Nanobody against a HicA-family toxin: working through the changes one step at a time

The target is a HicA-family toxin from an uncultured Fenollaria species, the toxin half of a type II toxin-antitoxin system. HicA toxins are small proteins that typically cut RNA until a partner antitoxin blocks them.

Target sequence: MSKKDKLIKKLRNQPNGMSPEEMEQILVYIGYEFRNQVGSHRHFVRIVNGRQHRFDLLMNKNPVKRYLVDDLLEIIEGE

The binder is a nanobody, a single antibody domain that makes contact mainly through three loops, CDR1 to CDR3. Its residues are numbered straight along the chain, not by an antibody scheme.

Starting binder: QVQLQESGGGLVQAGGSLRLSCAASGNTSGIYSMGWYRQAPGKEREFVAAISRGGSTDYADSVKGRFTISRDNAKNTVYLQMNSLKPEDTAVYYCASGTTGYWGQGTQVTVSS

The two are predicted to dock like this:
Amino acid sequence: MSKKDKLIKKLRNQPNGMSPEEMEQILVYIGYEFRNQVGSHRHFVRIVNGRQHRFDLLMNKNPVKRYLVDDLLEIIEGE
Amino acid sequence: QVQLQESGGGLVQAGGSLRLSCAASGNTSGIYSMGWYRQAPGKEREFVAAISRGGSTDYADSVKGRFTISRDNAKNTVYLQMNSLKPEDTAVYYCASGTTGYWGQGTQVTVSS
Repeated sequence: MSKKDKLIKKLRNQPNGMSPEEMEQILVYIGYEFRNQVGSHRHFVRIVNGRQHRFDLLMNKNPVKRYLVDDLLEIIEGE
Repeated sequence: QVQLQESGGGLVQAGGSLRLSCAASGNTSGIYSMGWYRQAPGKEREFVAAISRGGSTDYADSVKGRFTISRDNAKNTVYLQMNSLKPEDTAVYYCASGTTGYWGQGTQVTVSS
């Protein structure tokens, strides 16, 4: 099982236990690129069908707040 | 293109209540969670509350127990019920979608002592 697959499995099975670093790794694996950071917020972007999709990740909360985990799960499921 | 429009701000006495609304329009297919941020003069914009499409909620510690976020997915609208308002809640309140990068224009909430 790849590192990507293990992290996505953790995201699904342990949504309340995700670190900011783990979330960032998943974002990169699914095609997001780091764009900039403002304070503790890292901003990620990917292009899907010519449209910009963003993700704002707060790096100073561990575990990551559940609404962000839910957003990432829904993005992955919509692929 | 997404537009976010806040409404429901105003002047209220301490201890009072307000309900903010944020309606999303345009190409809303990329909207997942929605939330509220606020900015008082001379301060940084701060997180207030967020709600995922599935209904998971998060709150800043300063508003927990006083504010309630909810959403109506059919209307692409998020609500912030603000109870037991304090003068320190005075700010411009912004609706935001972090997965699209769009923000509303803001609505002023002023809480008088």

The site on the target combines a helical face and a strand. The helical part runs from Tyr67 to Glu77 and is rich in acid: Asp70, Asp71, Glu74 and Glu77, with Leu73 and Ile75 among them. Lys65 and Arg66 add positive charge at one end. The strand part includes Arg51, His53, Arg54, Phe55 and Asp56.

Nothing here was tested at the bench: the structures and the binding outcomes are all computer predictions. "The reference" means the best design so far, and each step was compared with it.

The first step put asparagine in place of the binder's Ser52 and tryptophan in place of its Gly54, both in CDR2. Predicted binding strength for this double variant was lower than for the reference, so neither change was kept. Ser52 had sat against the target's Tyr67 and Asp70, with a hydrogen bond to Asp70, while Gly54 was only near Glu74. The model gave no reliable placement for the new pair. Tryptophan's bulk may have been hard to fit, but the two changes can't be separated.

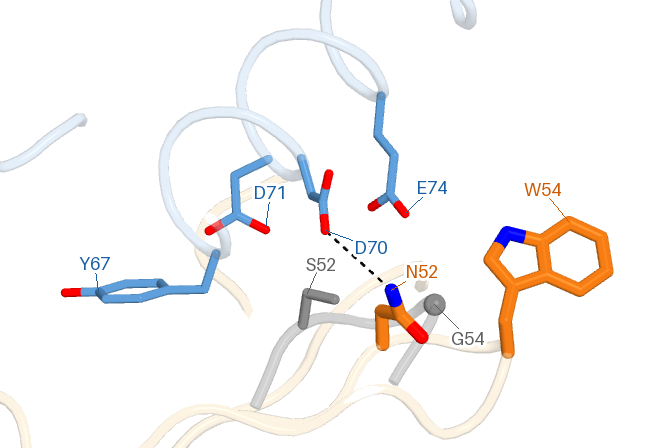
Close-up of asparagine at 52 and tryptophan at 54 (orange) over the old side chains (gray), with target residues Tyr67, Asp70, Asp71 and Glu74 in blue. These views use one predicted model apiece and draw its polar contacts as dashes; the discussion ignores those that don't recur across predictions.

Next, consider glutamine in place of the binder's Ser33, in CDR1. Relative to the reference, the predicted affinity was lowered, and serine stayed. Ser33 had bonded to the target's Asp71 through both its backbone and its side chain. With glutamine, no dependable interface was modelled. Glutamine is also polar, so its greater size is the likelier problem.

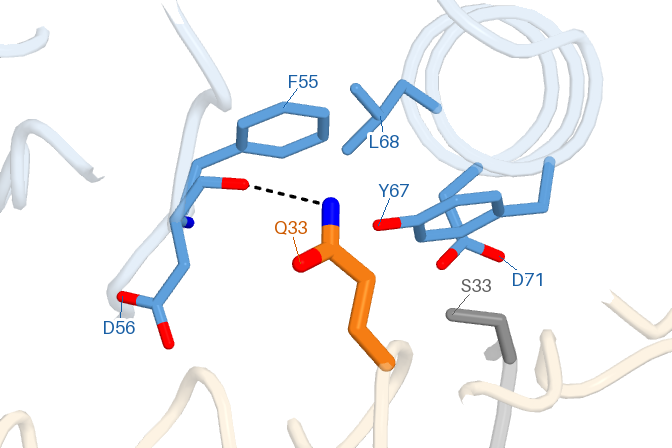
Close-up of glutamine in place of the binder's Ser33, with target residues Phe55, Asp56, Tyr67, Leu68 and Asp71.

Another step placed valine at position 58 of CDR2, in place of Asp58. The mutant was expected to bind the target less avidly than the reference, and aspartate was retained. Asp58 had rested against the target's Lys65 and Tyr67. The valine version came back without a trustworthy pose. Valine has no charge to offer Lys65, which probably counted against it.

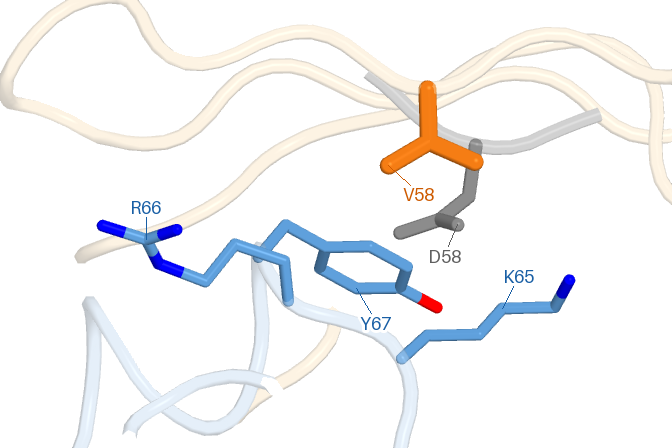
Close-up of valine in place of the binder's Asp58, with target residues Lys65, Arg66 and Tyr67.

Then came asparagine in place of the binder's Tyr32, in CDR1. With the reference as the baseline, this change lowered predicted affinity, and it was dropped. The tyrosine ring had covered the target's Asp71, Glu74 and Ile75. The asparagine complex could not be modelled with confidence. A small polar side chain can't cover the area an aromatic ring does, which is a plausible reason for the loss.

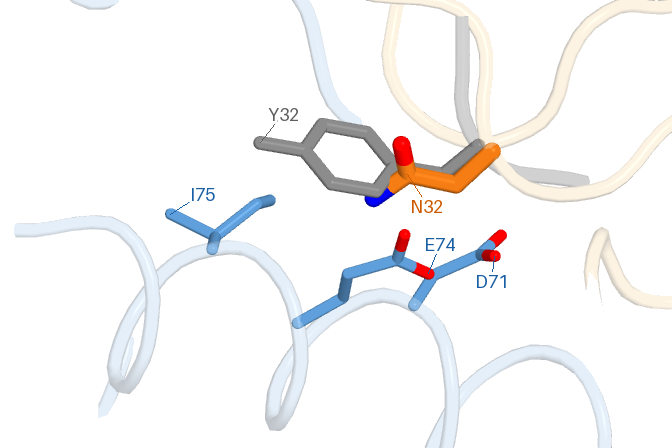
Close-up of asparagine in place of the binder's Tyr32, with target residues Asp71, Glu74 and Ile75.

The following step paired arginine in place of Ser56 (CDR2) with proline in place of Thr100 (CDR3). Binding strength for the pair was predicted to be lower than for the reference, so both went back. Ser56 had made a hydrogen bond to the target's Asp70, and Thr100 was merely close to the target's Arg54. No firm pose emerged for the variant. Proline stiffens a backbone and may have disturbed the loop, but the pair leaves open which change did the harm.

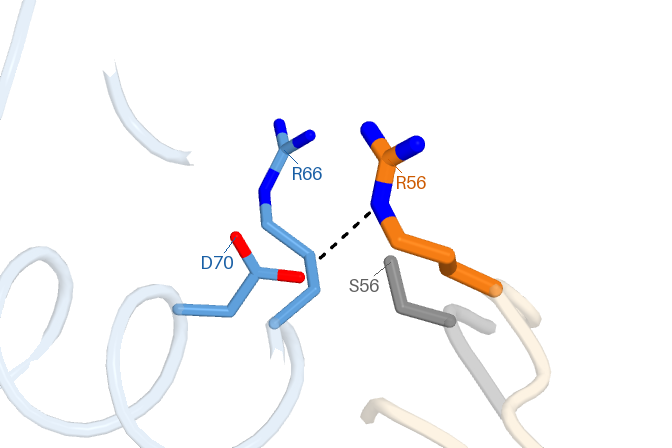
Close-up of arginine in place of the binder's Ser56, with target residues Arg66 and Asp70.

Consider serine in place of Tyr59 (CDR2) together with alanine in place of Gly98 (CDR3). Relative to the reference, the affinity was predicted to be raised, and both changes were carried forward. Residue 59 was only near the target's Lys65 before and after. At 98, the backbone now paired with that of the target's Asp56. The binder's Tyr37 gained contact with the target's His41, while Thr99 lost its backbone bond to Arg54. The gain may come from this rearranged strand contact, though credit can't be split between the two changes.

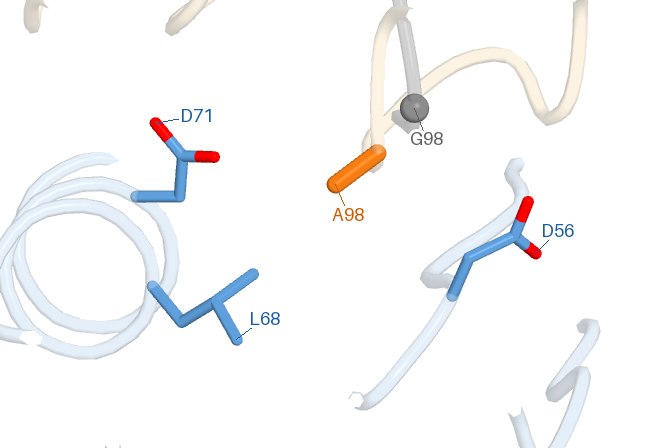
Close-up of alanine in place of the binder's Gly98, with target residues Asp56, Leu68 and Asp71.

Leucine in place of the binder's Thr99, in CDR3, was next. This mutant was predicted to bind the target far less avidly than the reference, and threonine stayed. Thr99 had nestled against the target's Phe55 and Asp71. The leucine version had no pose worth trusting. Leucine is larger and wholly greasy, a poor match for a spot beside an acid.

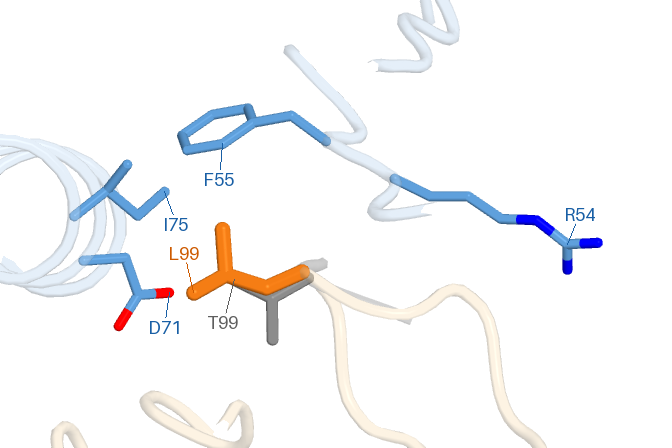
Close-up of leucine in place of the binder's Thr99, with target residues Arg54, Phe55, Asp71 and Ile75.

A further step set serine in place of the binder's Arg53, in CDR2. With the reference as the baseline, predicted affinity stayed about the same, and the change was not adopted. Arg53 had formed a salt bridge with the target's Glu74, and serine replaced it with a hydrogen bond to the same residue. That remaining polar contact may be why so little changed.

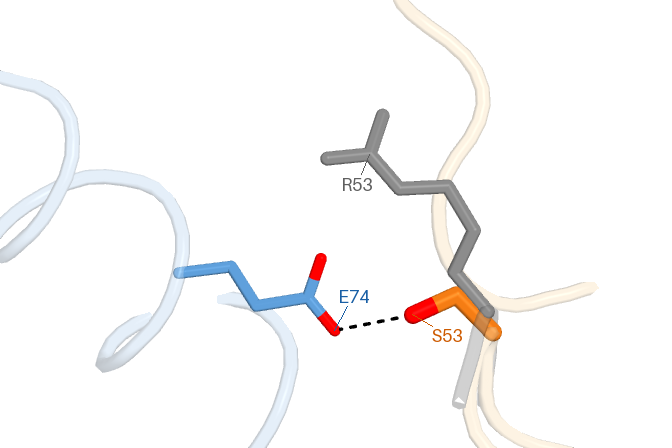
Close-up of serine in place of the binder's Arg53, with target residue Glu74.

Glutamate in place of Ser59 (CDR2) was then combined with threonine in place of Gly101 (CDR3). Binding strength for this variant was predicted to be lower than for the reference, and neither change was kept. Glu59 came no closer to the target's Lys65 than serine had. Thr101 did settle against the target's Arg54, but the binder's Tyr37 lost its contacts with His41 and Tyr67. That loss may outweigh the gain, and the pair can't be untangled.

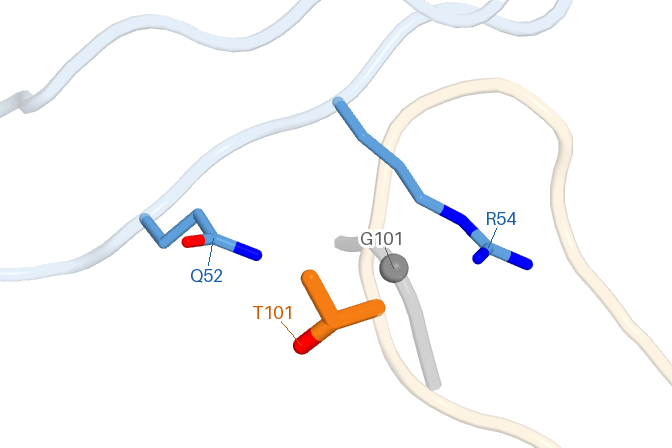
Close-up of threonine in place of the binder's Gly101, the old binder laid onto the new pose, with target residues Gln52 and Arg54.

Consider arginine in place of the binder's Asp58. Relative to the reference, the predicted affinity was greatly lowered, so aspartate remained. In this reference, Asp58 touched the target's Lys65, Arg66 and Tyr67, and its side chain bonded to the backbone of Arg66. The arginine variant gave no settled interface. Placing a positive charge beside Lys65 and Arg66 would be expected to repel.

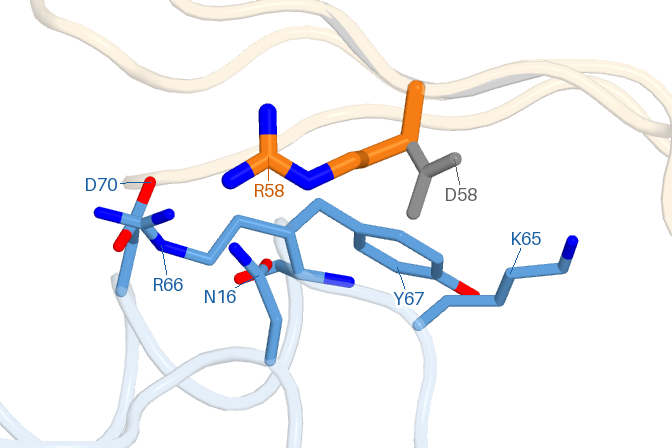
Close-up of arginine in place of the binder's Asp58, the variant laid onto the earlier design's pose, with target residues Asn16, Lys65, Arg66, Tyr67 and Asp70.

Position 56 came up again, this time with asparagine in place of Ser56. The mutant was predicted to bind the target more avidly than the reference, and it became the new reference. Ser56 had by then been only loosely near the target's Asp70, whereas Asn56 made a hydrogen bond to it. Asparagine is a little longer and still polar, which probably helped it reach.

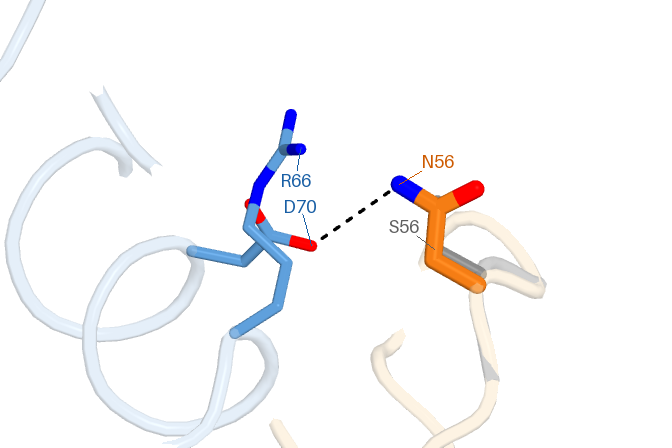
Close-up of asparagine in place of the binder's Ser56, with target residues Arg66 and Asp70.

Position 54 also returned, with arginine in place of Gly54. With the reference as the baseline, this change raised predicted affinity by a large margin, and it was carried forward. Gly54 had no steady contact with the target. Arg54 lay against Asp70 and Leu73 and formed salt bridges with Glu74 and Glu77. The whole pose shifted too: Asn56 gained contact with Arg66 and Asp70, while Tyr37 lost His41 and Tyr67. Positive charge meeting an acidic helix is the likely main reason.

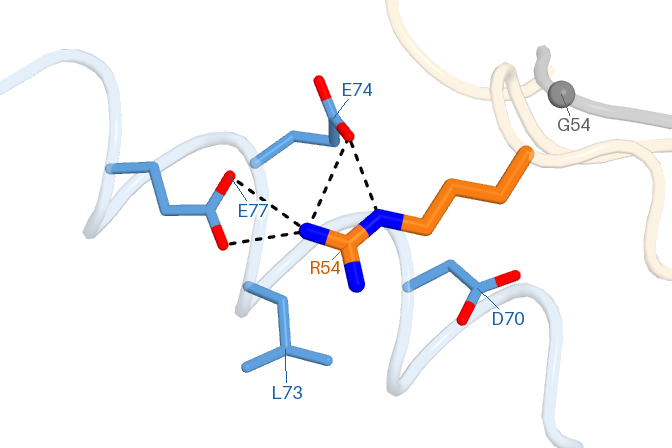
Close-up of arginine in place of the binder's Gly54, with target residues Asp70, Leu73, Glu74 and Glu77.

The next step put tyrosine in place of the binder's Ser52. Binding strength was predicted to be far lower than for the reference, and serine was kept. Ser52 still touched the target's Tyr67 and Asp70 and bonded to the latter. With tyrosine, the model could not settle on a pose. The simplest inference is that the ring is too large for this spot.

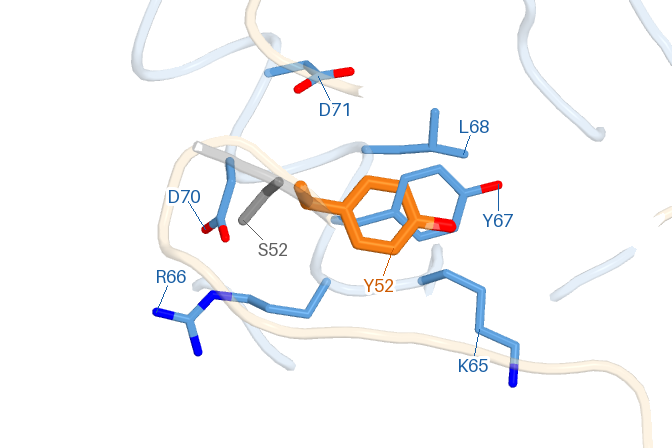
Close-up of tyrosine in place of the binder's Ser52, the variant laid onto the earlier design's pose, with target residues Lys65, Arg66, Tyr67, Leu68, Asp70 and Asp71.

Consider valine in place of the binder's Arg54. Relative to the reference, the predicted affinity was lowered, and arginine stayed. Valine was only close to the target's Asp70, and both salt bridges were gone. Ser33 and Phe47 picked up contacts with Tyr67, but these did not make up for it. The missing charge is the natural explanation.

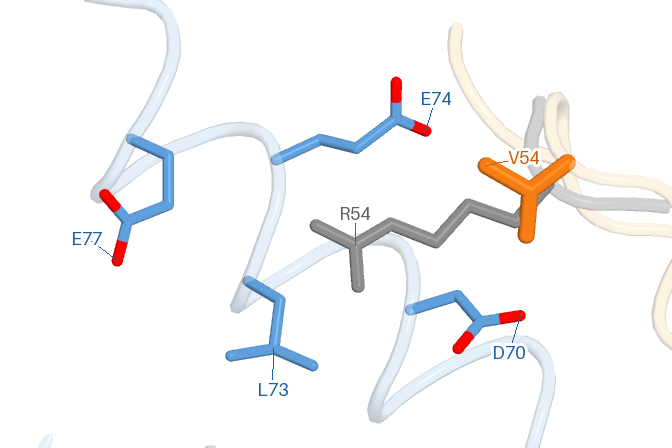
Close-up of valine in place of the binder's Arg54, with target residues Asp70, Leu73, Glu74 and Glu77.

Arginine in place of Gly30 (CDR1) was then tried with serine in place of Ala50 (CDR2). The double mutant was predicted to bind the target far less avidly than the reference, and both changes were dropped. Arg30 gained a hydrogen bond to the target's His53, and Ser50 still sat on Tyr67. Elsewhere, Tyr32 lost Asp71, Asn56 lost its packing on Asp70, and Asp58 lost its salt bridge with Lys65. Those losses may explain the drop, but not which change caused them.

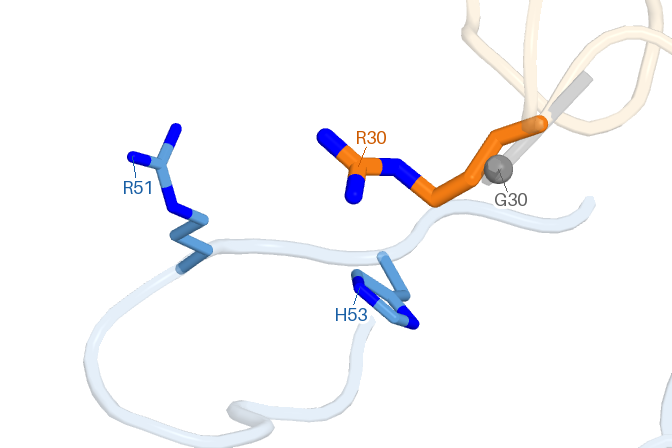
Close-up of arginine in place of the binder's Gly30, with target residues Arg51 and His53.

Tryptophan in place of Gly30 came together with tyrosine in place of Thr99. With the reference as the baseline, the pair lowered predicted affinity, and neither was kept. On paper the contacts grew: Trp30 lay on the target's His53, and Tyr99 reached His53 and Ile75 while keeping its backbone bond to Arg54. The contacts do not explain this result.

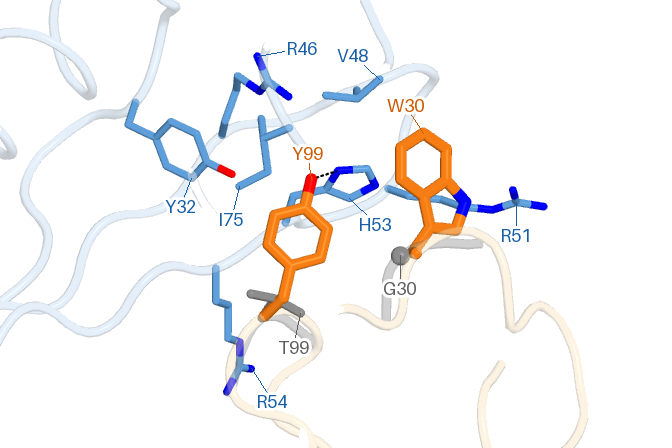
Close-up of tyrosine in place of the binder's Thr99 and tryptophan in place of its Gly30, with target residues Tyr32, Arg46, Val48, Arg51, His53, Arg54 and Ile75.

Glycine in place of Ala98 was joined by leucine in place of Tyr102, both in CDR3. Binding strength for this variant was predicted to be higher than for the reference, and both changes were carried forward. Ala98 had been only near the target's Arg54, while Gly98 paired backbone to backbone with Asp56, and Thr99 regained contact with Asp71. Residue 102 had no steady contact either way. Glycine's flexibility may have helped the pairing, but leucine's share is unknown.

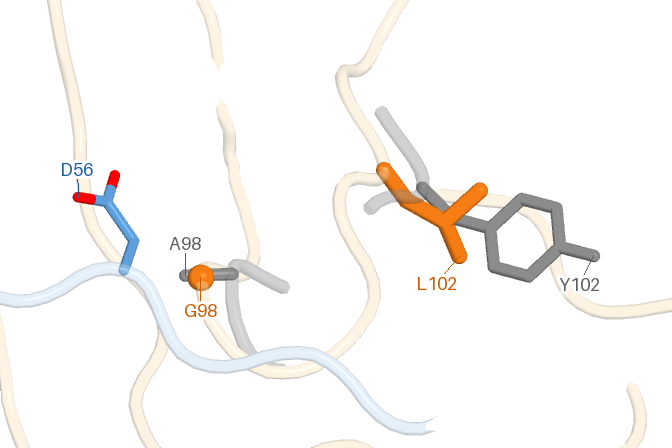
Close-up of glycine in place of the binder's Ala98 and leucine in place of its Tyr102, with target residue Asp56.

That last variant is the overall best, predicted to bind far more strongly than the starting binder. It differs from the start by Arg54, Asn56, Ser59 and Leu102, with position 98 back to glycine.

Final binder: QVQLQESGGGLVQAGGSLRLSCAASGNTSGIYSMGWYRQAPGKEREFVAAISRRGNTDSADSVKGRFTISRDNAKNTVYLQMNSLKPEDTAVYYCASGTTGLWGQGTQVTVSS

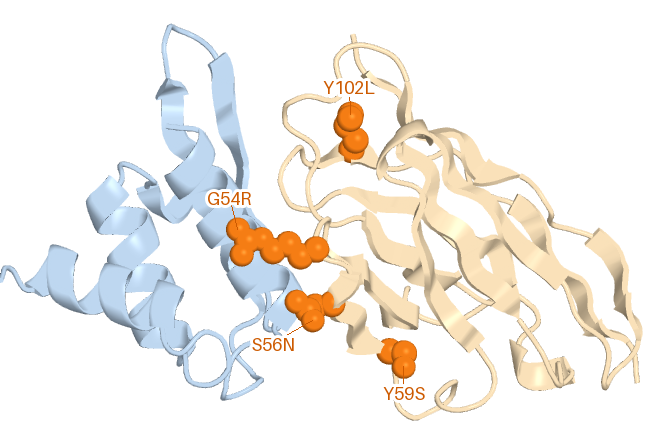
The whole final complex, target in pale blue and binder in pale orange, with the side chains that differ from the start as orange spheres.

So what does this target want from a binder? The predictions favor positive charge over the acidic helix. Arginine at 54 is the clearest case, since adding it helped greatly and swapping it for valine hurt. Arg53 looked replaceable by serine, though that was tried before Arg54 was present. Position 58 wants a negative charge beside Lys65: valine and arginine both did worse there. Position 56 favors a modest polar side chain that reaches Asp70. Asparagine worked, while arginine failed only in company with a proline.

Position 32 favors a broad aromatic ring, at least over asparagine. Positions 33 and 52 favor small serine, with bulk the thing to avoid. Threonine suits 99: leucine was much worse, and tyrosine also lost, though alongside Trp30. Position 98 should stay small, but glycine and alanine each arrived with a partner change, so the choice between them is unsettled. The same doubt covers positions 30, 50, 59, 101 and 102, none of which was tested alone. Finally, extra contacts are no guarantee, as the Trp30 and Tyr99 pair showed.